# Nanobody mutants against YceD

The target is the large ribosomal RNA subunit accumulation protein YceD from Burkholderiales, or possibly one domain of it: MKARTWAPRKLDIGAFIESGESLSGETAVADLARLAEGLAQDADLSALPPVRWQAVGRTVPQRVGAPQRWLDLRAEGEFAWECQRCLHAVTLPVAIERSIRFVADEAAAAELDADSDDDVLAMARQFDLIELVEDELIMASPIVPRHDRCPTDVERHMRSEDDDSADAEESAESGERKNPFAVLAQLKKGGS

The starting binder is a 118-residue nanobody: EVQLVESGGGLVQPGGSLRLSCTASGMIFSNPTMGWYRQAPGNQRELAATIWSERLIHYADSVKGRFTISRDKNTVYLQMNSLKPEDTAVYYCHLINFRRGGLAEDYWGQGTQVTVSS

Backbone model:
């Protein structure tokens, strides 16, 4: 009988990991509000493919104590960023592959996370796996999204005004694009 | 509703090669993820290789450089070179059948034995 399914936003993470099962699904980009806030303002979220993700529970025996609890997480998506060079939208892939250890509580997690070897999270009976997927995708997003060849490559290739403004091209006006940096800084703190 | 038929397992000497294949049939939506897991006696089943999407191929560290996964439509292959005794396991084909939104359906093959021994 296969009537029982896991609820990815209210996942008993301990039971899932100990089952050793695989849980996979798709999540619309529109349902990932924090990630979507970082995309180009005019991005059509409904035209982007959904994020595909998989979580697999795994236990690792230890010499002393209960087995370690691990979650192997994979996800991928395609997102429309604002190109930081030409300011037109650019669609870039993002993919993550992470192994995350789960421990009894936040105090234990913070203690082990100080080792900096692995990401460590606290156990929860109603763990939001989709929020984790979103966090990881945000952390893996490009800091400076750009085309390989901008739609305006002809303009840049044929630039004829090199005689007076080479220094001006690198002026500090680029600071007016603060939203991408602020979002990435926040997500870095939330991811670990 | 999806069936996976594996073949290609067997007994091989260390350093040898084997090629596993798995064909999926049934109601498969576009772009399923396919891959191989393995389980040695006394161990938990572990990932060996997947073709997650046309852009994402993943190998376990223990097989990277020696195994090559490839796919032709609904058939996935695992070329296993430079085999070691540690590669001895039952190899299971795995398919994730993504539906529109929500949870996907996981399918597993019956498994094929790979034994690496002199």
């Amino acid at each position: 009988m296969k009537a029982r399914t896991w609820a990815p936003r209210k996942l008993d993470i301990g039971a899932f990991i100990e089952s050793g099962e695989s849980l996979s699904g798709e999540t619309a980009v529109a349902d990932l509000a924090r990630l979507a806030e970082g995309l180009a303002q005019d991005a059509d979220l409904s035209a982007l493919p959904p994020v595909r993700w998989q979580a697999v529970g795994r236990t690792v025996p230890q010499r002393v104590g209960a087995p370690q609890r691990w979650l192997d997480l994979r996800a991928e998506g395609e997102f429309a960023w604002e190109c930081q060079r030409c300011l037109h939208a650019v669609t870039l892939p993002v993919a993550i592959e992470r192994s995350i250890r789960f421990v009894a509580d936040e105090a234990a997690a913070a203690e082990l996370d100080a080792d900096s070897d692995d990401d460590v999270l606290a156990m929860a009976r109603q763990f939001d796996l989709i929020e984790l997927v979103e966090d990881e995708l945000i952390m893996a997003s490009p800091i400076v999204p750009r085309h390989d060849r901008c739609p305006t490559d002809v303009e840049r290739h044929m630039r004829s005004e090199d005689d007076d403004s080479a220094d001006a091209e690198e002026s500090a006006e680029s600071g007016e694009r603060k939203n991408p940096f602020a979002v990435l800084a926040q997500l870095k703190k939330g991811g670990s | 509703e999806v069936q996976l038929v594996e073949s290609g397992g067997g007994l091989v000497q260390p350093g040898g090669s084997l090629r596993l294949s798995c064909t999926a049939s049934g109601m498969i939506f576009s772009n399923p993820t396919m891959g191989w897991y393995r389980q040695a006696p006394g161990n938990q089943r572990e990932l060996a290789a997947t073709i997650w999407s046309e852009r994402l191929i993943h190998y376990a560290d223990s097989v990277k450089g020696r195994f090559t996964i490839s796919r032709d439509k609904n058939t996935v292959y695992l070329q296993m070179n430079s085999l070691k005794p540690e590669d001895t396991a039952v190899y299971y084909c795995h398919l994730i059948n993504f539906r529109r939104g929500g949870l996907a359906e996981d399918y597993w093959g019956q498994g094929t034995q790979v034994t690496v021994s002199s």

The site lies mainly on the target's strands, around S22–T27, R52–T59, R74–E78 and P93–E97, with nearby loop residues such as P8. Numbering is sequential along each chain, with no antibody scheme applied. Every structure and binding effect described here is a computational prediction rather than a measurement. Each mutant is made from and compared with the working design, the best one so far.

1. Is there any binding penalty from D106Y? Prediction: yes, a large one. In the binder's CDR3, D106 hydrogen-bonds to target S22. With tyrosine, the complex cannot be modelled reliably, which suggests that a bulky ring suits this small polar contact poorly.

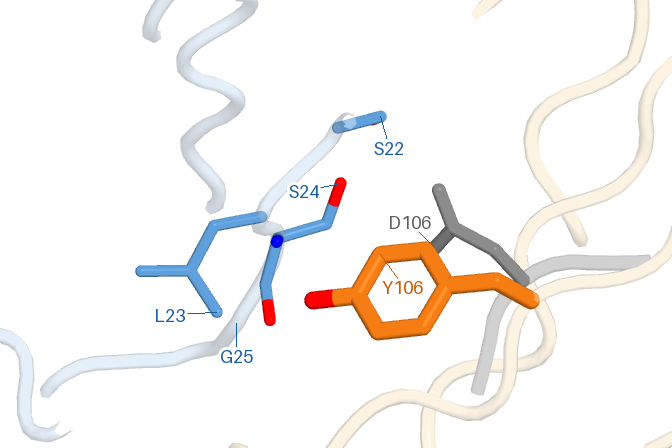
D106Y laid onto the working design's pose near target S22 and S24, with the old side chain gray, the new one orange and target residues blue. These views use one predicted model apiece and draw its polar contacts as dashes; the description keeps to bonds found in a majority of the models.

2. Is the L103F mutant a stronger binder than the working design, or a weaker one? Prediction: a much weaker one. CDR3 residue L103 rests against target P8, L23 and W53, and phenylalanine leaves the binder without a dependable placement. Both side chains are hydrophobic, so shape or size probably matters at this patch.

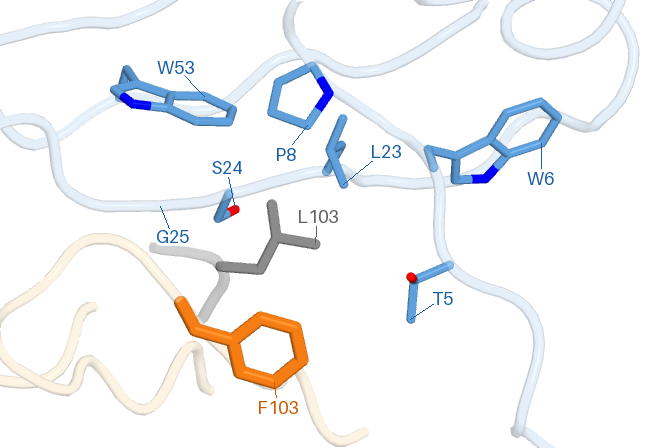
L103F overlaid on the working design's pose, with target P8, L23 and W53.

3. Were the binder to carry R55H/L56H/G102L, how would it fare? Prediction: likely far worse than the working design. In CDR2, R55 grazes target E78 and L56 leans on target A95, while CDR3 residue G102 forms a backbone-to-backbone hydrogen bond with target E26. No convincing complex emerges, and the three changes cannot be judged separately.

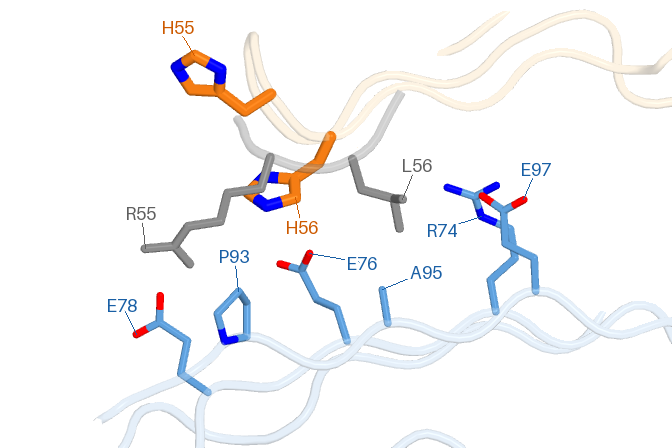
R55H and L56H placed in the working design's pose, near target E78 and A95.

4. Does T50D/H58Y/G101N carry a binding penalty? Prediction: no, it brings a bonus. In CDR2, T50 only brushes target R74, whereas D50 forms a salt bridge with it. Y58 keeps the histidine's packing against target E97 but gives up its hydrogen bond there and its contact with R74. In CDR3, N101 loses the glycine's backbone bond to target E26. The new charge pair plausibly outweighs these losses, though it is not tested alone. All three changes enter the working design.

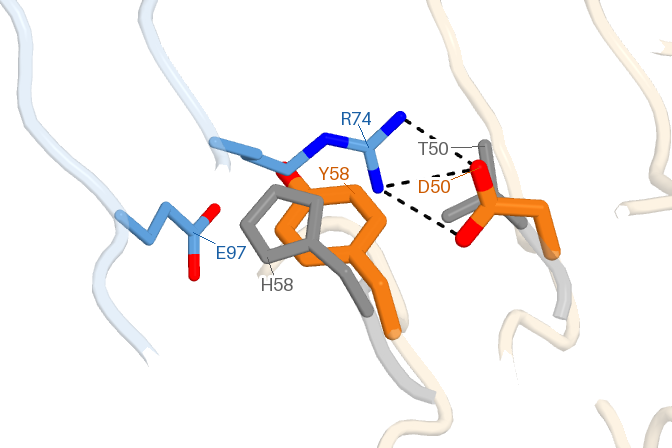
T50D and H58Y beside target R74 and E97.

5. Which better describes the W52I mutant, stronger or weaker? Prediction: far weaker. The binder's W52, in CDR2, spreads across target R52, W53, Q54, R74 and E76 and makes a backbone hydrogen bond to R52. Isoleucine yields no trustworthy pose, probably because it cannot cover the surface that the broad indole ring does.

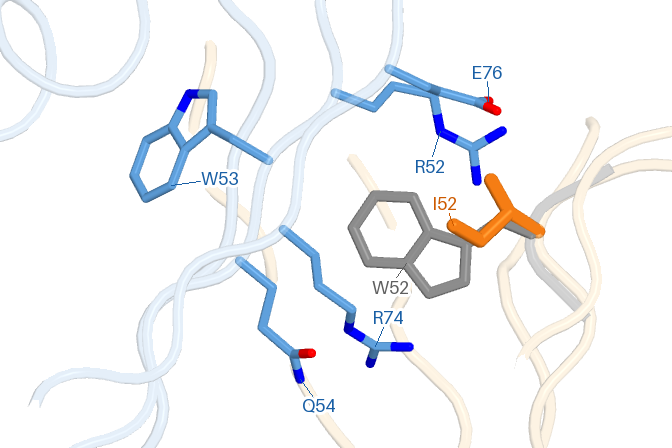
W52I overlaid on the working design's pose, among target R52, W53, Q54, R74 and E76.

6. How would a binder carrying S30W fare against the target? Prediction: likely much worse than the working design. S30, in CDR1, has no lasting contact with the target, yet tryptophan leaves the binder's position uncertain. Lost contacts cannot explain this; the ring may crowd its surroundings or reshape the loop.

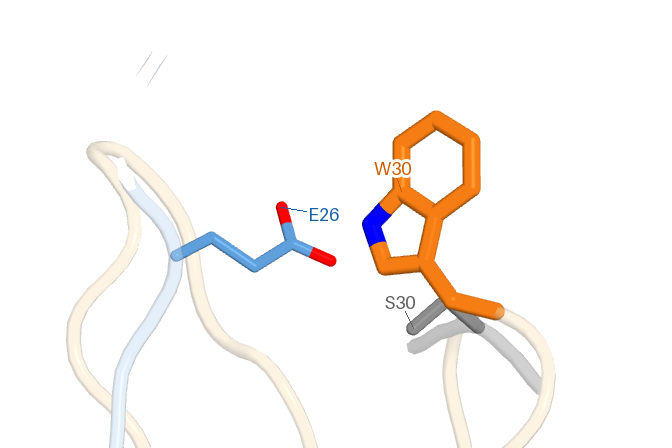
S30W placed in the working design's pose, with target E26.

7. Is there a binding cost to S30Y/S53D/F98V? Prediction: yes, a heavy one. The binder's S30 makes no steady contact, its S53 in CDR2 hydrogen-bonds to target E76, and its F98 in CDR3 lies against target G25, E26 and R52. The mutant has no reliable pose. Bulk at 30, an acid facing E76 and a smaller side chain at 98 could each contribute.

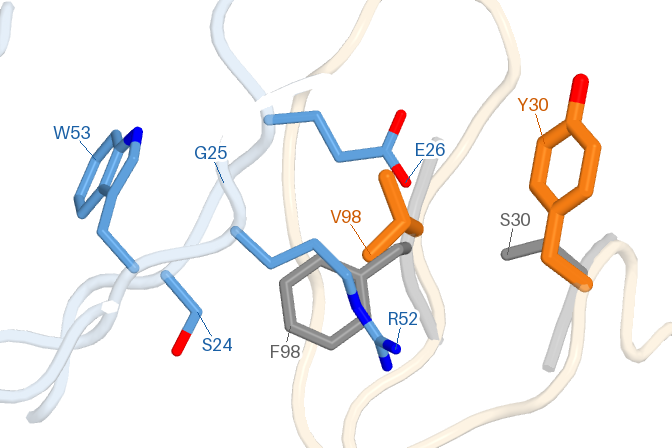
S30Y and F98V laid onto the working design's pose, near target G25, E26 and R52.

8. Does R55I/L103R/A104S make a stronger binder or a weaker one? Prediction: a much weaker one. In the working design, binder R55 forms a salt bridge with target E78 and touches P93. Binder L103 covers the target's P8/L23/W53 patch, and binder A104 sits against target S24, bonded backbone to backbone. The mutant cannot be placed with confidence. Removing a charge pair and putting a charge on a hydrophobic patch are both plausible causes.

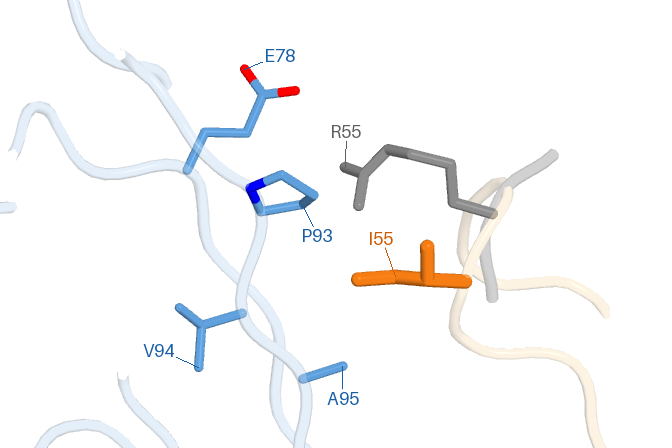
R55I with target E78, P93 and A95.

9. Were the binder to carry G102I, how would it compare? Prediction: likely worse than the working design. The backbone hydrogen bond between binder G102 and target E26 disappears, and isoleucine only skims target G25 and E26. A side chain that branches so close to the backbone may hinder this close pairing.

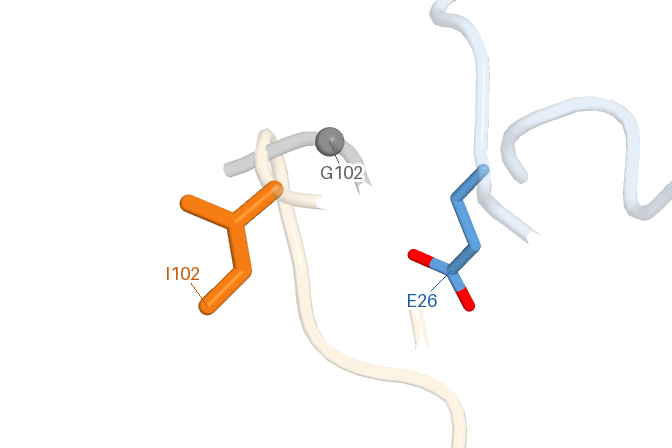
G102I beside target E26.

10. Any binding penalty from D106E? Prediction: none; it is a bonus. Binder D106 hydrogen-bonds only to target S22, whereas E106 bonds to both S22 and S24 and also packs against S22. The extra methylene apparently lets the same acidic group reach both serines. D106E joins the working design.

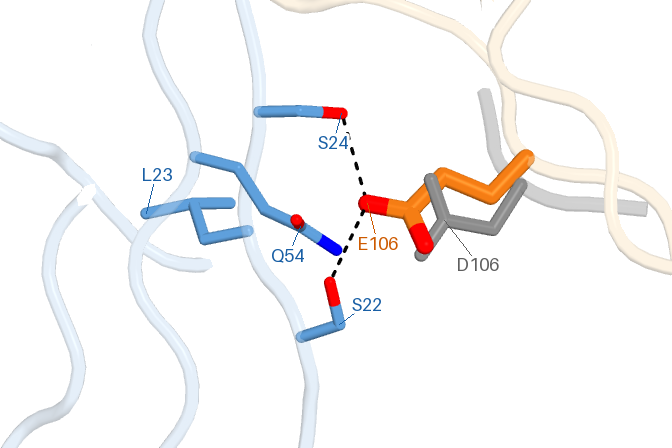
D106E with target S22 and S24.

11. Is the N31W mutant the stronger binder or the weaker? Prediction: the weaker, by a wide margin. In CDR1, N31 makes a backbone hydrogen bond to target R52. Tryptophan instead lies against target S24, G25, E26 and R52, and the binder adopts a different pose. F98 occupies much of that surface in the working design, so the new ring may compete with it.

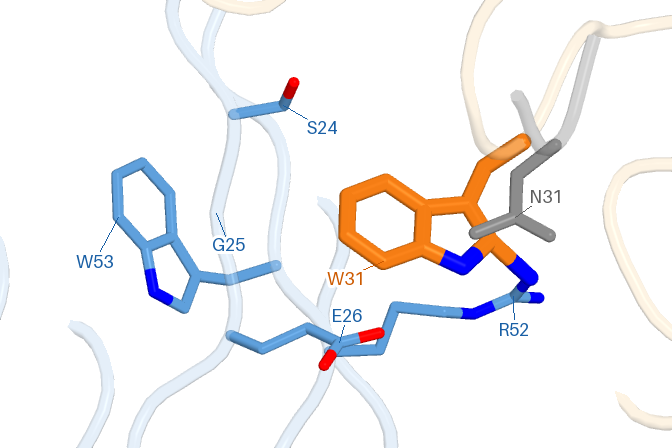
N31W near target S24, G25, E26 and R52, with the old binder laid onto the new pose.

12. How would the binder fare with R55G/G102A/L103Y? Prediction: likely far worse than the working design. Binder G55 loses the arginine's now light touch on target E78 and P93, while A102 keeps the backbone bond to target E26. Binder Y103 retains target P8 but loses L23 and W53, and framework L47 gains contact with target R74. The thinner packing at 103 is a likely culprit, since phenylalanine alone also fares badly there.

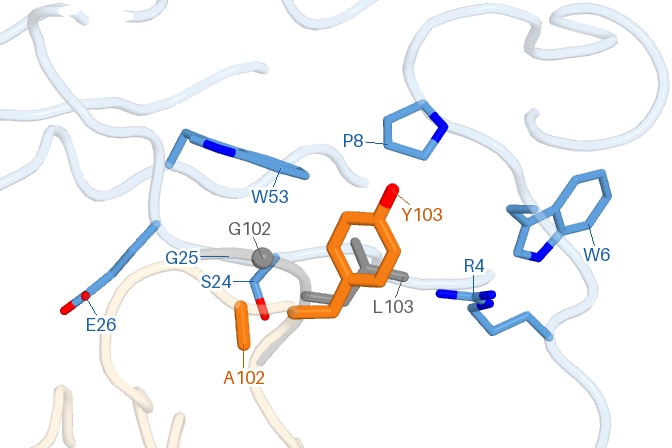
G102A and L103Y near target P8, E26 and W53.

13. Does F98Y/L103K/E106D come with a binding penalty? Prediction: yes, a large one, and no dependable pose remains. The changes add a hydroxyl to the ring lying on target G25, E26 and R52, put a charge by target P8, L23 and W53, and shorten the acid that reaches target S22 and S24. The last reverses an earlier gain, but each change's share here is unknown.

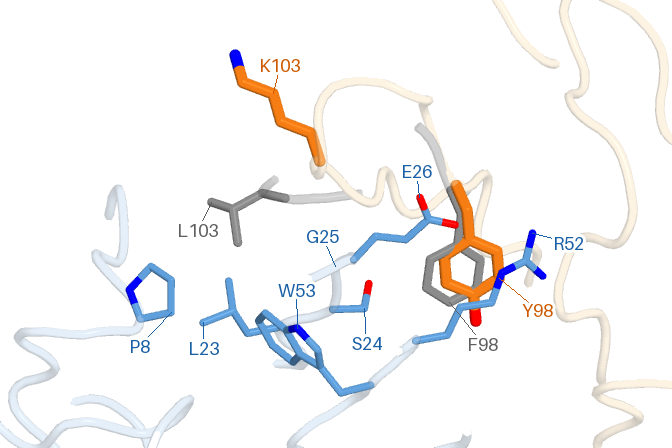
F98Y and L103K overlaid on the working design's pose, with target P8, L23, E26, R52 and W53.

14. Which describes the I96L/R99K/G102R mutant, a stronger binder or a weaker one? Prediction: a far weaker one. All three changes are in CDR3. I96 touches target S24 and Q54, but leucine keeps only S24. K99 grazes target E26 just as arginine does, and R102 preserves the backbone bond to it. The pose shifts, and binder E106 loses its packing on target S22 and its bond to S24. The damage seems to spread along the loop, with no single change isolated as the cause.

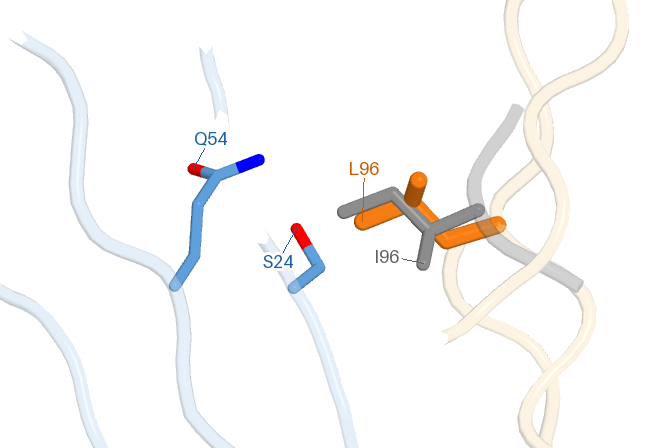
I96L beside target S24 and Q54.

15. Were the binder to carry S53Y, how would it do? Prediction: likely much worse than the working design. The binder's S53 hydrogen-bonds to target E76, and tyrosine gives no credible complex. It also offers a hydroxyl, but probably holds it too far out, on a ring too large for the space.

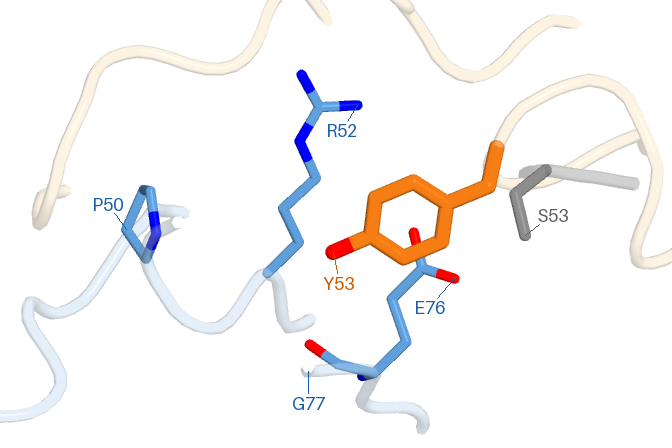
S53Y placed in the working design's pose, near target P50, R52, E76 and G77.

16. Is there any binding penalty from W52N? Prediction: yes, a severe one. The binder gives up the ring that spans target R52, W53, Q54, R74 and E76, and its placement becomes unreliable. A smaller polar residue now fares badly just as a smaller hydrophobic one does, pointing to a need for tryptophan's broad face.

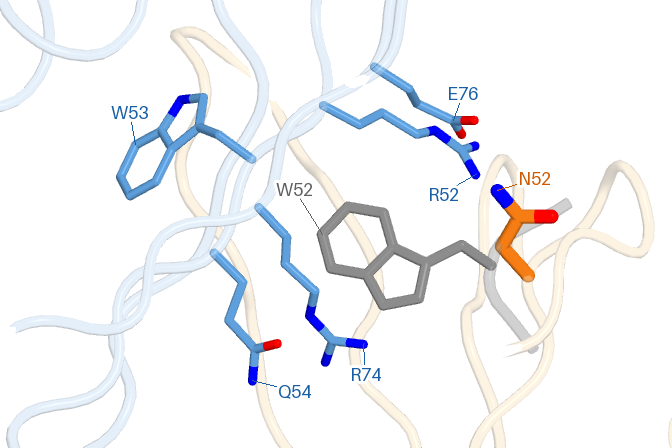
W52N laid onto the working design's pose, among target R52, W53, Q54, R74 and E76.

17. Is the G102E mutant a stronger binder than the working design, or a weaker one? Prediction: a stronger one. Binder E102 keeps the backbone pairing with target E26. In CDR2, W52 gains a hydrogen bond to target E76 and R55 packs against target E78. The glutamate side chain makes no new contact itself, so the benefit may be indirect, perhaps through a steadier loop. G102E is kept.

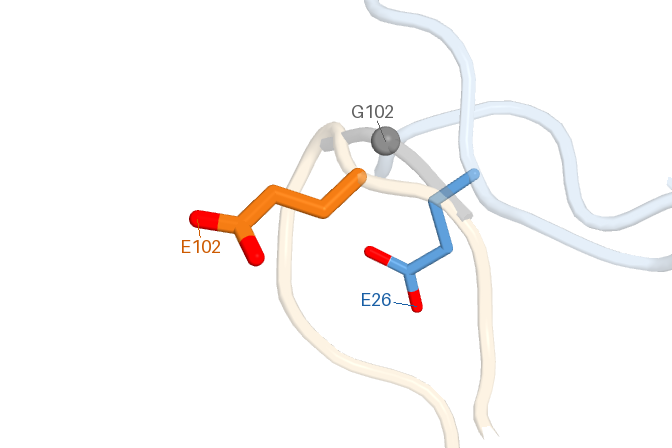
G102E beside target E26.

The best design overall carries T50D/H58Y/G101N/G102E/D106E and is predicted to bind far better than the start, with a confidently modelled interface: EVQLVESGGGLVQPGGSLRLSCTASGMIFSNPTMGWYRQAPGNQRELAADIWSERLIYYADSVKGRFTISRDKNTVYLQMNSLKPEDTAVYYCHLINFRRNELAEEYWGQGTQVTVSS

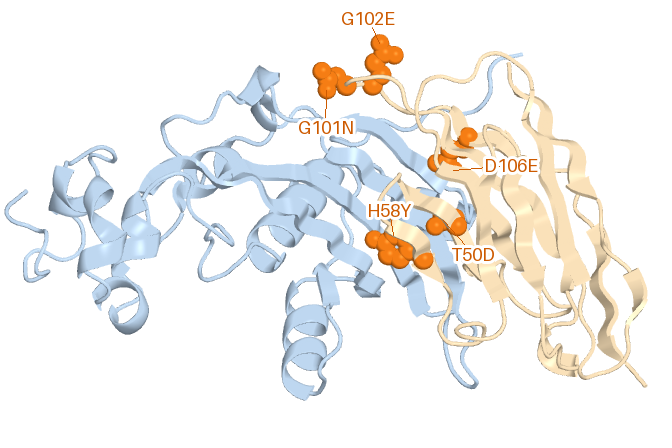
The whole final complex, with the target pale blue, the binder pale orange and the side chains that differ from the start as orange spheres.

What does this target want from a binder? The predictions favor a CDR3 that pairs its backbone with the target's S24–E26 strand through positions 102 and 104. Glutamate is preferred to glycine at 102, and to aspartate at 106, where it reaches target S22 and S24. Leucine at 103 suits the target's P8/L23/W53 patch. Binder I96 and F98 add packing, though they are only ever changed alongside other residues.

In CDR2, the predictions favor tryptophan at 52 and a small hydrogen-bonding residue at 53, facing target E76. The final model also pairs opposite charges, binder D50 with target R74 and binder R55 with target E76 and E78, while binder Y58 rests on target R74 and E97. Framework Y37 and Q44, never varied, hydrogen-bond to target Q54 and T59.

The predictions argue against shrinking binder W52, branching next to the backbone at 102, and introducing large aromatic rings at binder positions 30, 31, 53, 103 or 106.